Designing a minibinder against a Lactobacillus DUF4160 domain-containing protein

A phenylalanine on the face of a helix marked the middle of this site, with a tyrosine and a leucine to one side and a histidine and a glutamate to the other. The target was a DUF4160 domain-containing protein from Lactobacillus, possibly just one domain of it, and the binder was an 89-residue helical miniprotein. All structures and binding effects described here were computed predictions, and none was measured.

Target sequence: MPKLFMIGAFAIYFWSNESGEPVHVHVAPKRPSSHSVKFWITQDGQVVLANNNLHLSQHEINFLSRYISLQTKYICEKWKEQFGELTFYC

Starting binder sequence: SLSSSDLDEAIDKLFKLIQEMMKEGKASEEKISQIKEVLKDIQVKAKKDKKVNKEKKRMIKMMKSFVASVLKRQFGVDFDFSDLEEEEQ

The predicted pose of the binder on its target:
């Protein structure tokens, strides 16, 4: 079950079967979906766009990135609770 | 009119105010009032701009949702939009 936040009309989540992957989150309207925006959480706590499969505007991407950057400590804590370790794409 | 740069400035102000409140551990009346002023300014400009597009409207809605969500989640505060205008449904 996906686990994190709602912000406006967007769900921010990661899947429960992401073991062994670098820390990341997905963003999708209303509920988790196979079509989503993906952001990496970096080792230094920044947020990097991995893909924009929803074709959100640059303003929407920038907003979401900044919102997620306020939550990176919490995201990593939840990731470690779920998967037992943290690895980072960059 | 409501430019993309107006939105960017308003978003910057909102994030700074929210981050300050998170750092202080409280939602002061002064910070809430400043947030209301930022949102009021944006909504007034949007209402006067007959050409504001759907993206800008979605951004304003997301800005309002951001404020309400963070204040409630972090501080247990219900944000009052009545000073700005009737809440959209």
């Amino acid at each position: 079950m996906p686990k994190l936040f709602m912000i406006g009309a967007f769900a921010i989540y990661f899947w429960s079967n992401e073991s062994g992957e670098p820390v990341h989150v997905h963003v999708a309207p209303k509920r988790p979906s196979s079509h989503s925006v993906k952001f990496w959480i970096t080792q230094d706590g920044q947020v990097v766009l991995a893909n924009n499969n929803l074709h959100l505007s640059q303003h929407e991407i920038n907003f979401l990135s900044r919102y997620i950057s306020l939550q990176t400590k919490y995201i990593c804590e939840k990731w470690k609770e779920q998967f037992g370790e943290l690895t980072f794409y960059c | 009119s409501l430019s993309s740069s107006d939105l960017d400035e308003a978003i910057d102000k909102l994030f700074k105010l929210i981050q300050e409140m998170m750092k202080e551990g409280k939602a002061s009346e002064e910070k809430i009032s400043q947030i209301k002023e930022v949102l009021k300014d944006i909504q007034v400009k949007a209402k006067k701009d007959k050409k504001v597009n759907k993206e800008k409207k979605r951004m304003i809605k997301m800005m309002k949702s951001f404020v309400a969500s963070v204040l409630k989640r972090q501080f247990g505060v219900d944000f009052d939009f009545s000073d700005l205008e009737e809440e959209e449904q």

That central residue was the target's Phe63. The starting binder surrounded it with Ile11 and Phe15 from its first helix and Met59, Met62 and Phe66 from its third, which also reached the strand and loop spanning the target's Phe5 to Phe10. Each candidate made one binder replacement in the reference, meaning the best design up to that point.

The serine 69 to glutamine candidate was predicted to engage the target more strongly than the starting design did. Ser69, on the binder's third helix, had made no lasting contact. Glutamine hydrogen-bonded to the target's Tyr67 and Met6 backbone, and the binder's Arg58 also settled against the target's Phe10. The longer side chain apparently let an amide bridge the target's strand and helix. This candidate became the reference.

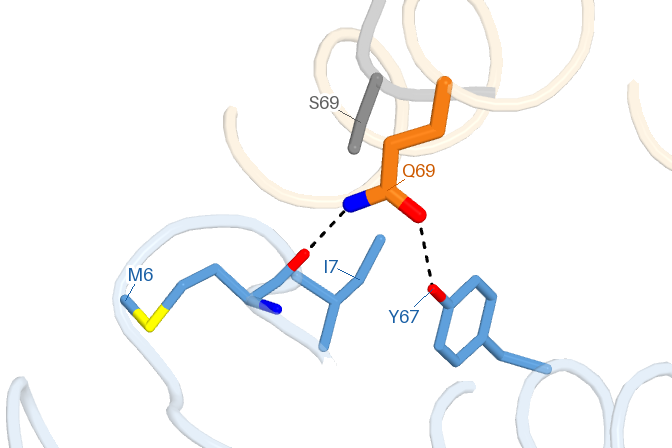
Serine 69 to glutamine beside the target's Met6, Ile7 and Tyr67, with the old side chain gray, the new one orange and target residues blue. Dashes in these pictures mark polar contacts in a single prediction; the description keeps to bonds found in a majority of the models.

For phenylalanine 15 to leucine, the computed binding call was a large loss. The binder's ring had lain against the target's Phe63, Arg66, Tyr67 and Leu70, whereas leucine reached only Arg66. A new contact between the binder's Met63 and the target's Phe63 did not make up for it. This broad patch seemed to need an aromatic ring's reach as well as its hydrophobicity, and Phe15 stayed.

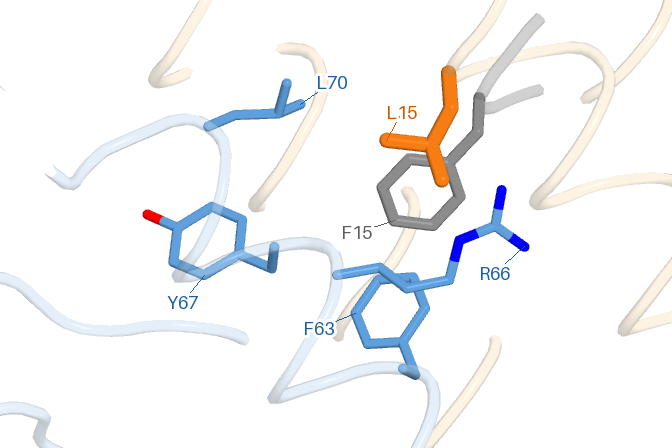
Phenylalanine 15 to leucine, with the target's Phe63, Arg66, Tyr67 and Leu70.

With arginine 58 changed to tyrosine, the binder's modelled hold was weaker. Arginine had rested on the target's Phe10 while forming a salt bridge with its Glu60. Tyrosine kept Phe10 and added the neighbouring Ala9, but had no positive charge to offer the glutamate. The ion pair was probably worth more than the added surface, and the replacement was dropped.

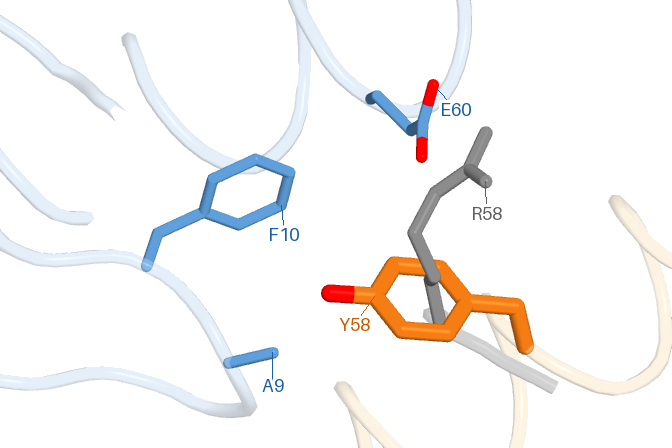
Arginine 58 to tyrosine, with the target's Ala9, Phe10 and Glu60.

The aspartate 8 to glutamine candidate was expected to bind about as strongly as the reference. From the binder's first helix, either side chain hydrogen-bonded to the target's His59, suggesting that a polar partner sufficed without a negative charge. The reference kept Asp8.

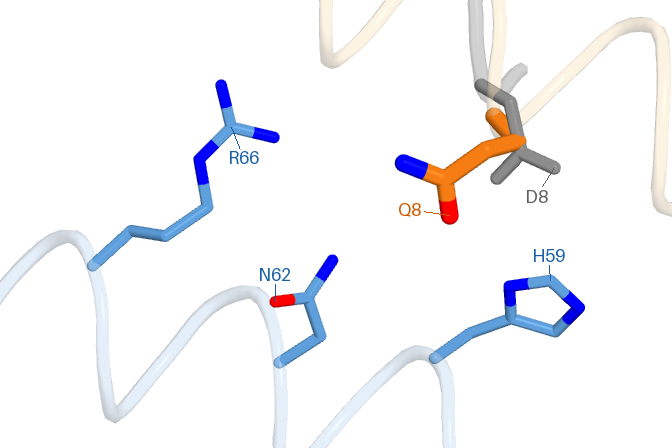
Aspartate 8 to glutamine, with the target's His59, Asn62 and Arg66.

The predicted call for serine 65 to tyrosine was a loss. On the binder's third helix, Ser65 had sat against the target's Ile7 and hydrogen-bonded to its Gly8 backbone. Tyrosine touched both residues but gave up the bond, presumably because its hydroxyl lay too far out for so close a loop. It was not adopted.

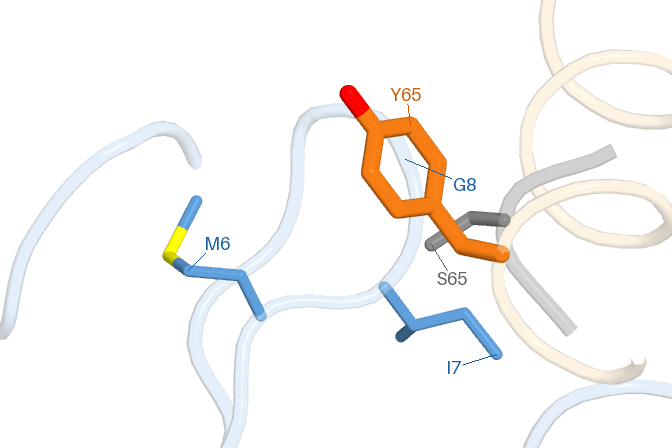
Serine 65 to tyrosine, with the target's Met6, Ile7 and Gly8.

Changing glutamine 69 to tyrosine weakened the predicted hold. The hydrogen bonds to the target's Met6 backbone and Tyr67 disappeared, leaving only a glancing contact with Tyr67. Since neither the original serine nor this rigid ring matched glutamine, the position likely depended on a flexible polar group of suitable length. Gln69 remained.

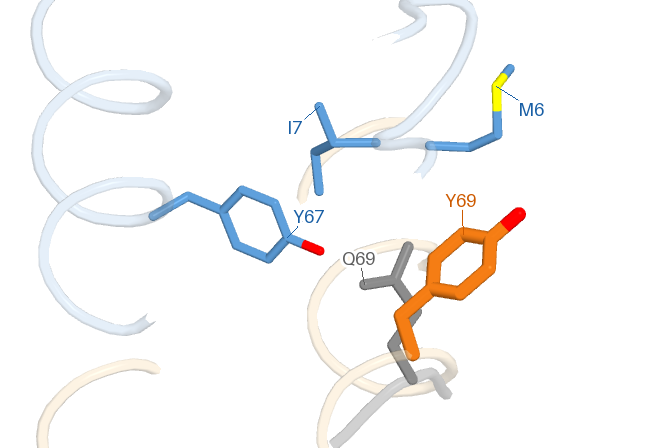
Glutamine 69 to tyrosine, with the target's Met6, Ile7 and Tyr67.

The serine 65 to alanine candidate engaged the target less strongly than the reference in the prediction. Alanine merely grazed the target's Ile7 and Gly8, and the binder's Met62 lost touch with the target's Glu60. A smaller and a larger residue had now both forfeited the bond to the Gly8 backbone and both fared worse, which pointed to the serine hydroxyl as the useful feature. Ser65 was retained.

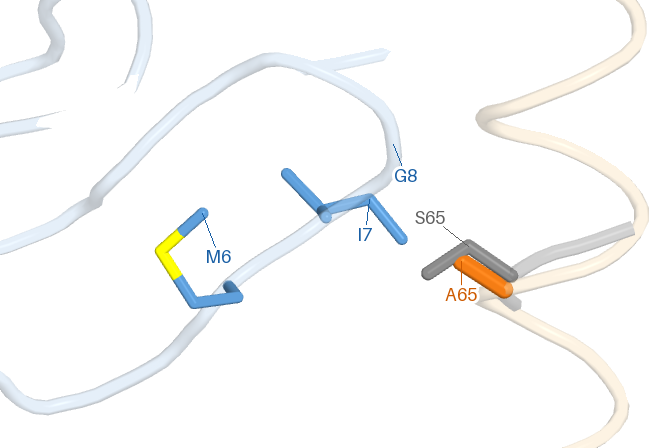
Serine 65 to alanine, with the target's Met6, Ile7 and Gly8.

For glutamate 55 to methionine, the modelled call was a gain. Glu55, on the binder's third helix, had hydrogen-bonded to the target's Ser57 but also lay against its Glu60, putting like charges together. Methionine gave up the hydrogen bond, stayed against both residues and extended to the target's His59. Relief of repulsion and wider nonpolar contact could each have helped. This candidate became the reference.

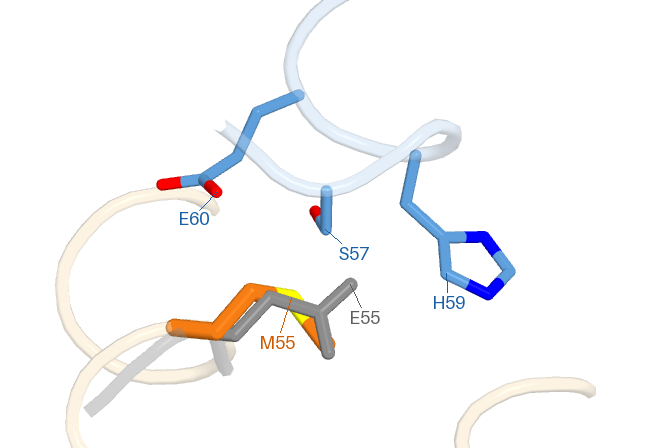
Glutamate 55 to methionine, with the target's Ser57, His59 and Glu60.

With phenylalanine 66 changed to glutamine, the predicted hold was far weaker. The binder's ring had nestled among the target's Phe63, Tyr67 and Leu70. The candidate could not be placed on the target reliably, so its contacts were unknown, but a polar amide was plausibly a poor substitute in that hydrophobic cluster. Phe66 was kept.

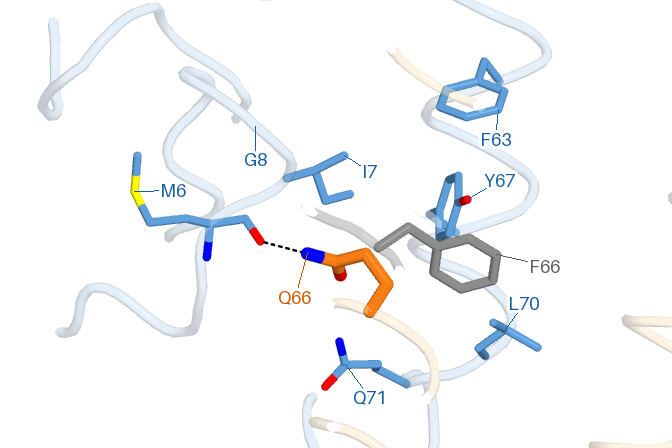
Phenylalanine 66 to glutamine, with the target's Met6, Ile7, Gly8, Phe63, Tyr67, Leu70 and Gln71.

The arginine 73 to glutamine candidate was computed to engage the target about as strongly as the reference. Arg73, late in the binder's third helix, had hydrogen-bonded to the target's Gln71, while glutamine found no regular partner. That peripheral bond seemed to contribute little. The reference was unchanged.

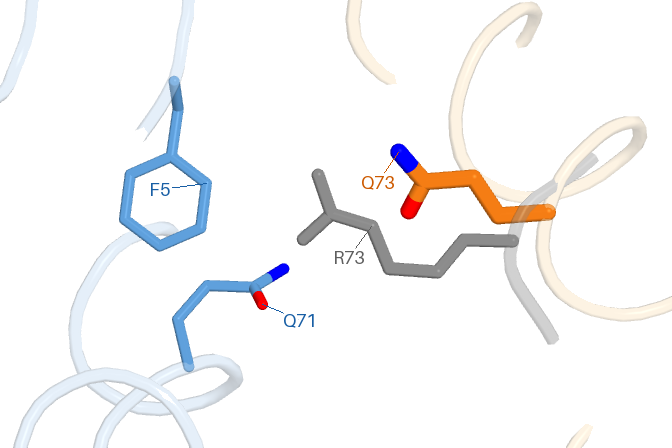
Arginine 73 to glutamine, with the target's Phe5 and Gln71.

The predicted call for serine 4 to glycine was essentially no change. Near the start of the binder's first helix, both residues only brushed the target's His59, so there was apparently little to lose. Ser4 stayed.

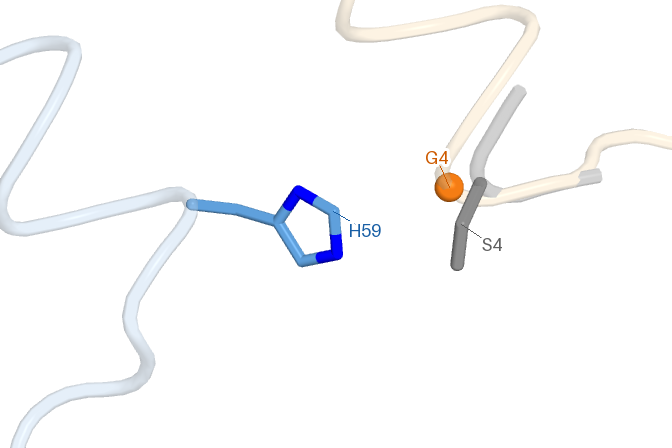
Serine 4 to glycine, with the target's His59.

Replacing methionine 59 with tyrosine made the modelled hold weaker. The binder's methionine had spanned the target's His59, Glu60 and Phe63, and tyrosine missed Phe63. The binder also lost the hydrogen bond from Asp8 to the target's His59 and the contact from Met55 to the target's Glu60. A stiff, bulky ring probably disturbed its neighbours where a flexible chain had fitted, and it was set aside.

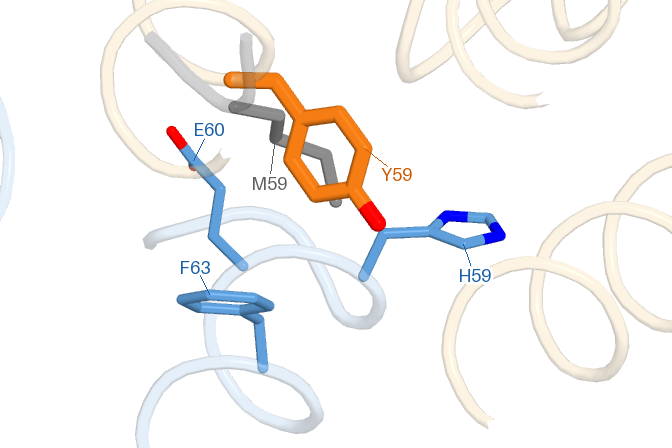
Methionine 59 to tyrosine, with the target's His59, Glu60 and Phe63.

The isoleucine 11 to alanine candidate was predicted to bind more strongly than the reference. Despite its size, the binder's alanine still touched the target's Phe63, and the binder's Ser4 and Asp8 now lay snugly against the target's His59. Removing the branched side chain may have let the first helix settle closer, and alanine also suits helices well. This candidate became the reference.

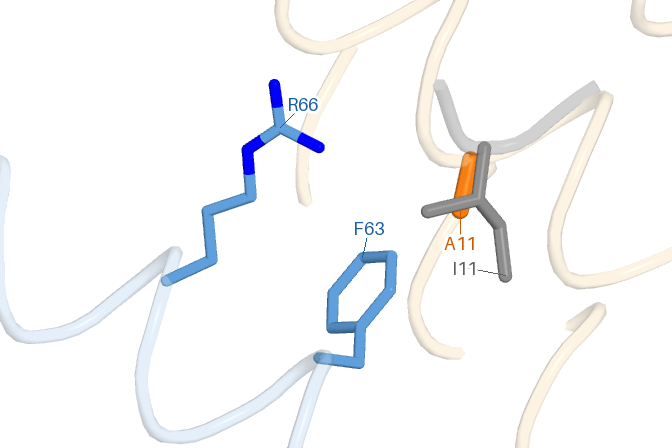
Isoleucine 11 to alanine, with the target's Phe63 and Arg66.

For glutamine 19 to phenylalanine, the computed call was no appreciable change. Gln19, on the binder's first helix, had leaned on the target's Leu70, but the ring made no consistent contact. The hydrophobic patch apparently gained nothing from an aromatic residue this far along, and Gln19 was kept.

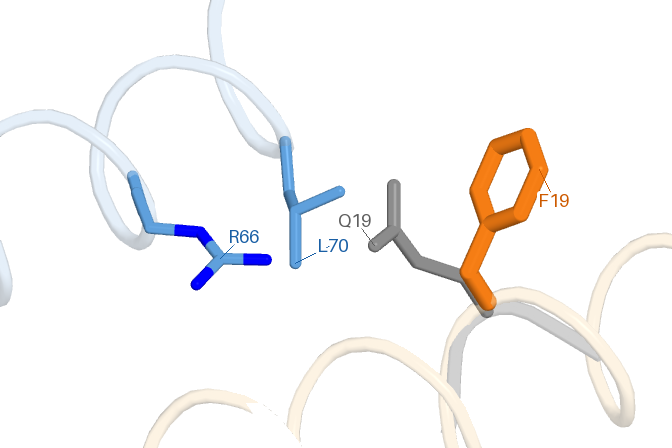
Glutamine 19 to phenylalanine, with the target's Arg66 and Leu70.

With lysine 61 changed to alanine, the expected hold was about the same. The binder's lysine had lain along the target's Gly8 and Ala9, while alanine just skimmed Gly8. Covering that part of the loop seemed optional. The replacement was not taken up.

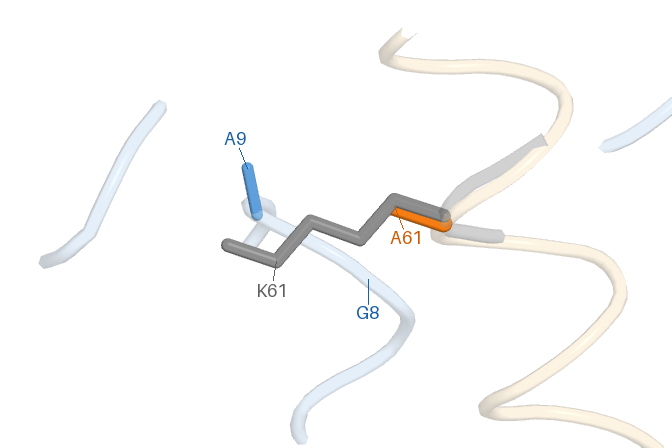
Lysine 61 to alanine, with the target's Gly8 and Ala9.

The lysine 23 to arginine candidate matched the reference, roughly, in predicted binding. Neither side chain reached the target dependably from this spot on the binder's first helix, and the charge was conserved. Lys23 remained.

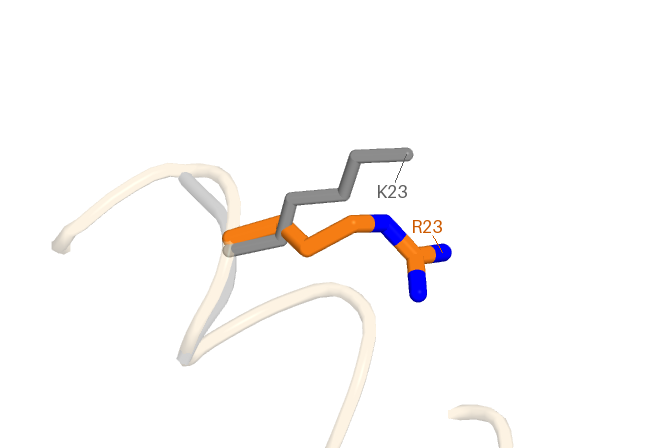
Lysine 23 to arginine, with no target residue near enough to draw.

The modelled call for glutamate 88 to alanine was no real change. This residue lay in the binder's tail and had no persistent target partner in either form, which probably explained why its charge mattered little. The reference kept Glu88.

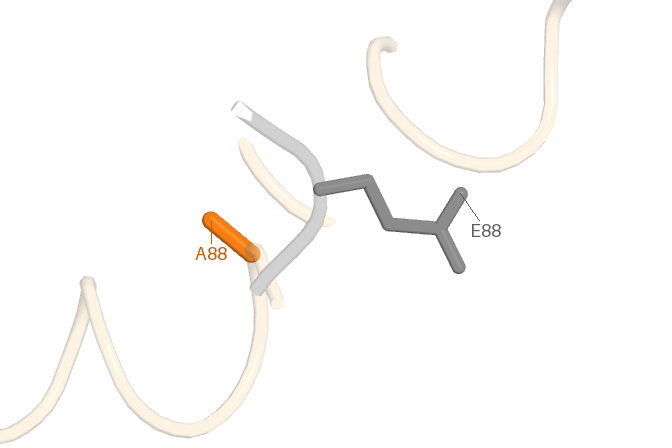
Glutamate 88 to alanine, with the old binder overlaid on the new pose and no target residue close enough to show.

Changing lysine 36 to arginine left the predicted hold much as it was. The position belonged to the binder's second helix, and both basic residues stayed clear of the target. Lys36 was retained.

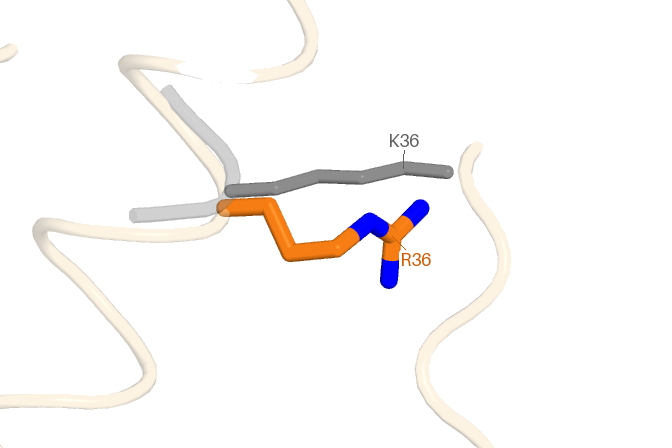
Lysine 36 to arginine, with no target residue within drawing range.

The best design overall carried serine 69 to glutamine, glutamate 55 to methionine and isoleucine 11 to alanine. It was predicted to bind far better than the starting design, and its interface was modelled with confidence.

Final binder sequence: SLSSSDLDEAADKLFKLIQEMMKEGKASEEKISQIKEVLKDIQVKAKKDKKVNKMKKRMIKMMKSFVAQVLKRQFGVDFDFSDLEEEEQ

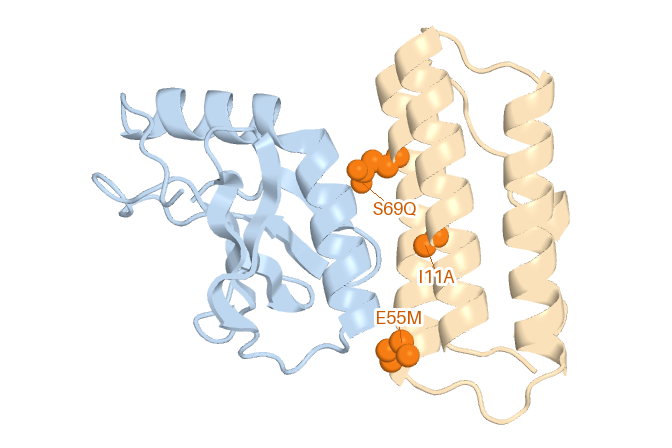
The whole final complex, with the target pale blue, the binder pale orange and the side chains that differ from the start as orange spheres.

Above all, the predictions favored phenylalanines at binder positions 15 and 66, covering the target's Phe63, Tyr67 and Leu70. Around that core they favored a flexible methionine at 59, a small alanine at 11, and methionine over glutamate at 55, next to the target's Glu60. The binder's Met62 and the salt bridge from its Asp12 to the target's Arg66 were present at both start and finish, but were never varied.

At the rim, the predictions favored polar side chains matched to their partners: glutamine at binder position 69 for the target's Met6 backbone and Tyr67, serine at 65 for its Gly8 backbone, and arginine at 58 for its Glu60. Aspartate and glutamine served about equally at 8, and the replacements tried at 4, 19, 23, 36, 61, 73 and 88 made little difference. The changes to avoid, on these predictions, were giving up either core ring, removing the hydroxyl at 65, and putting tyrosine at 58, 59, 65 or 69, where in each case it displaced an existing interaction.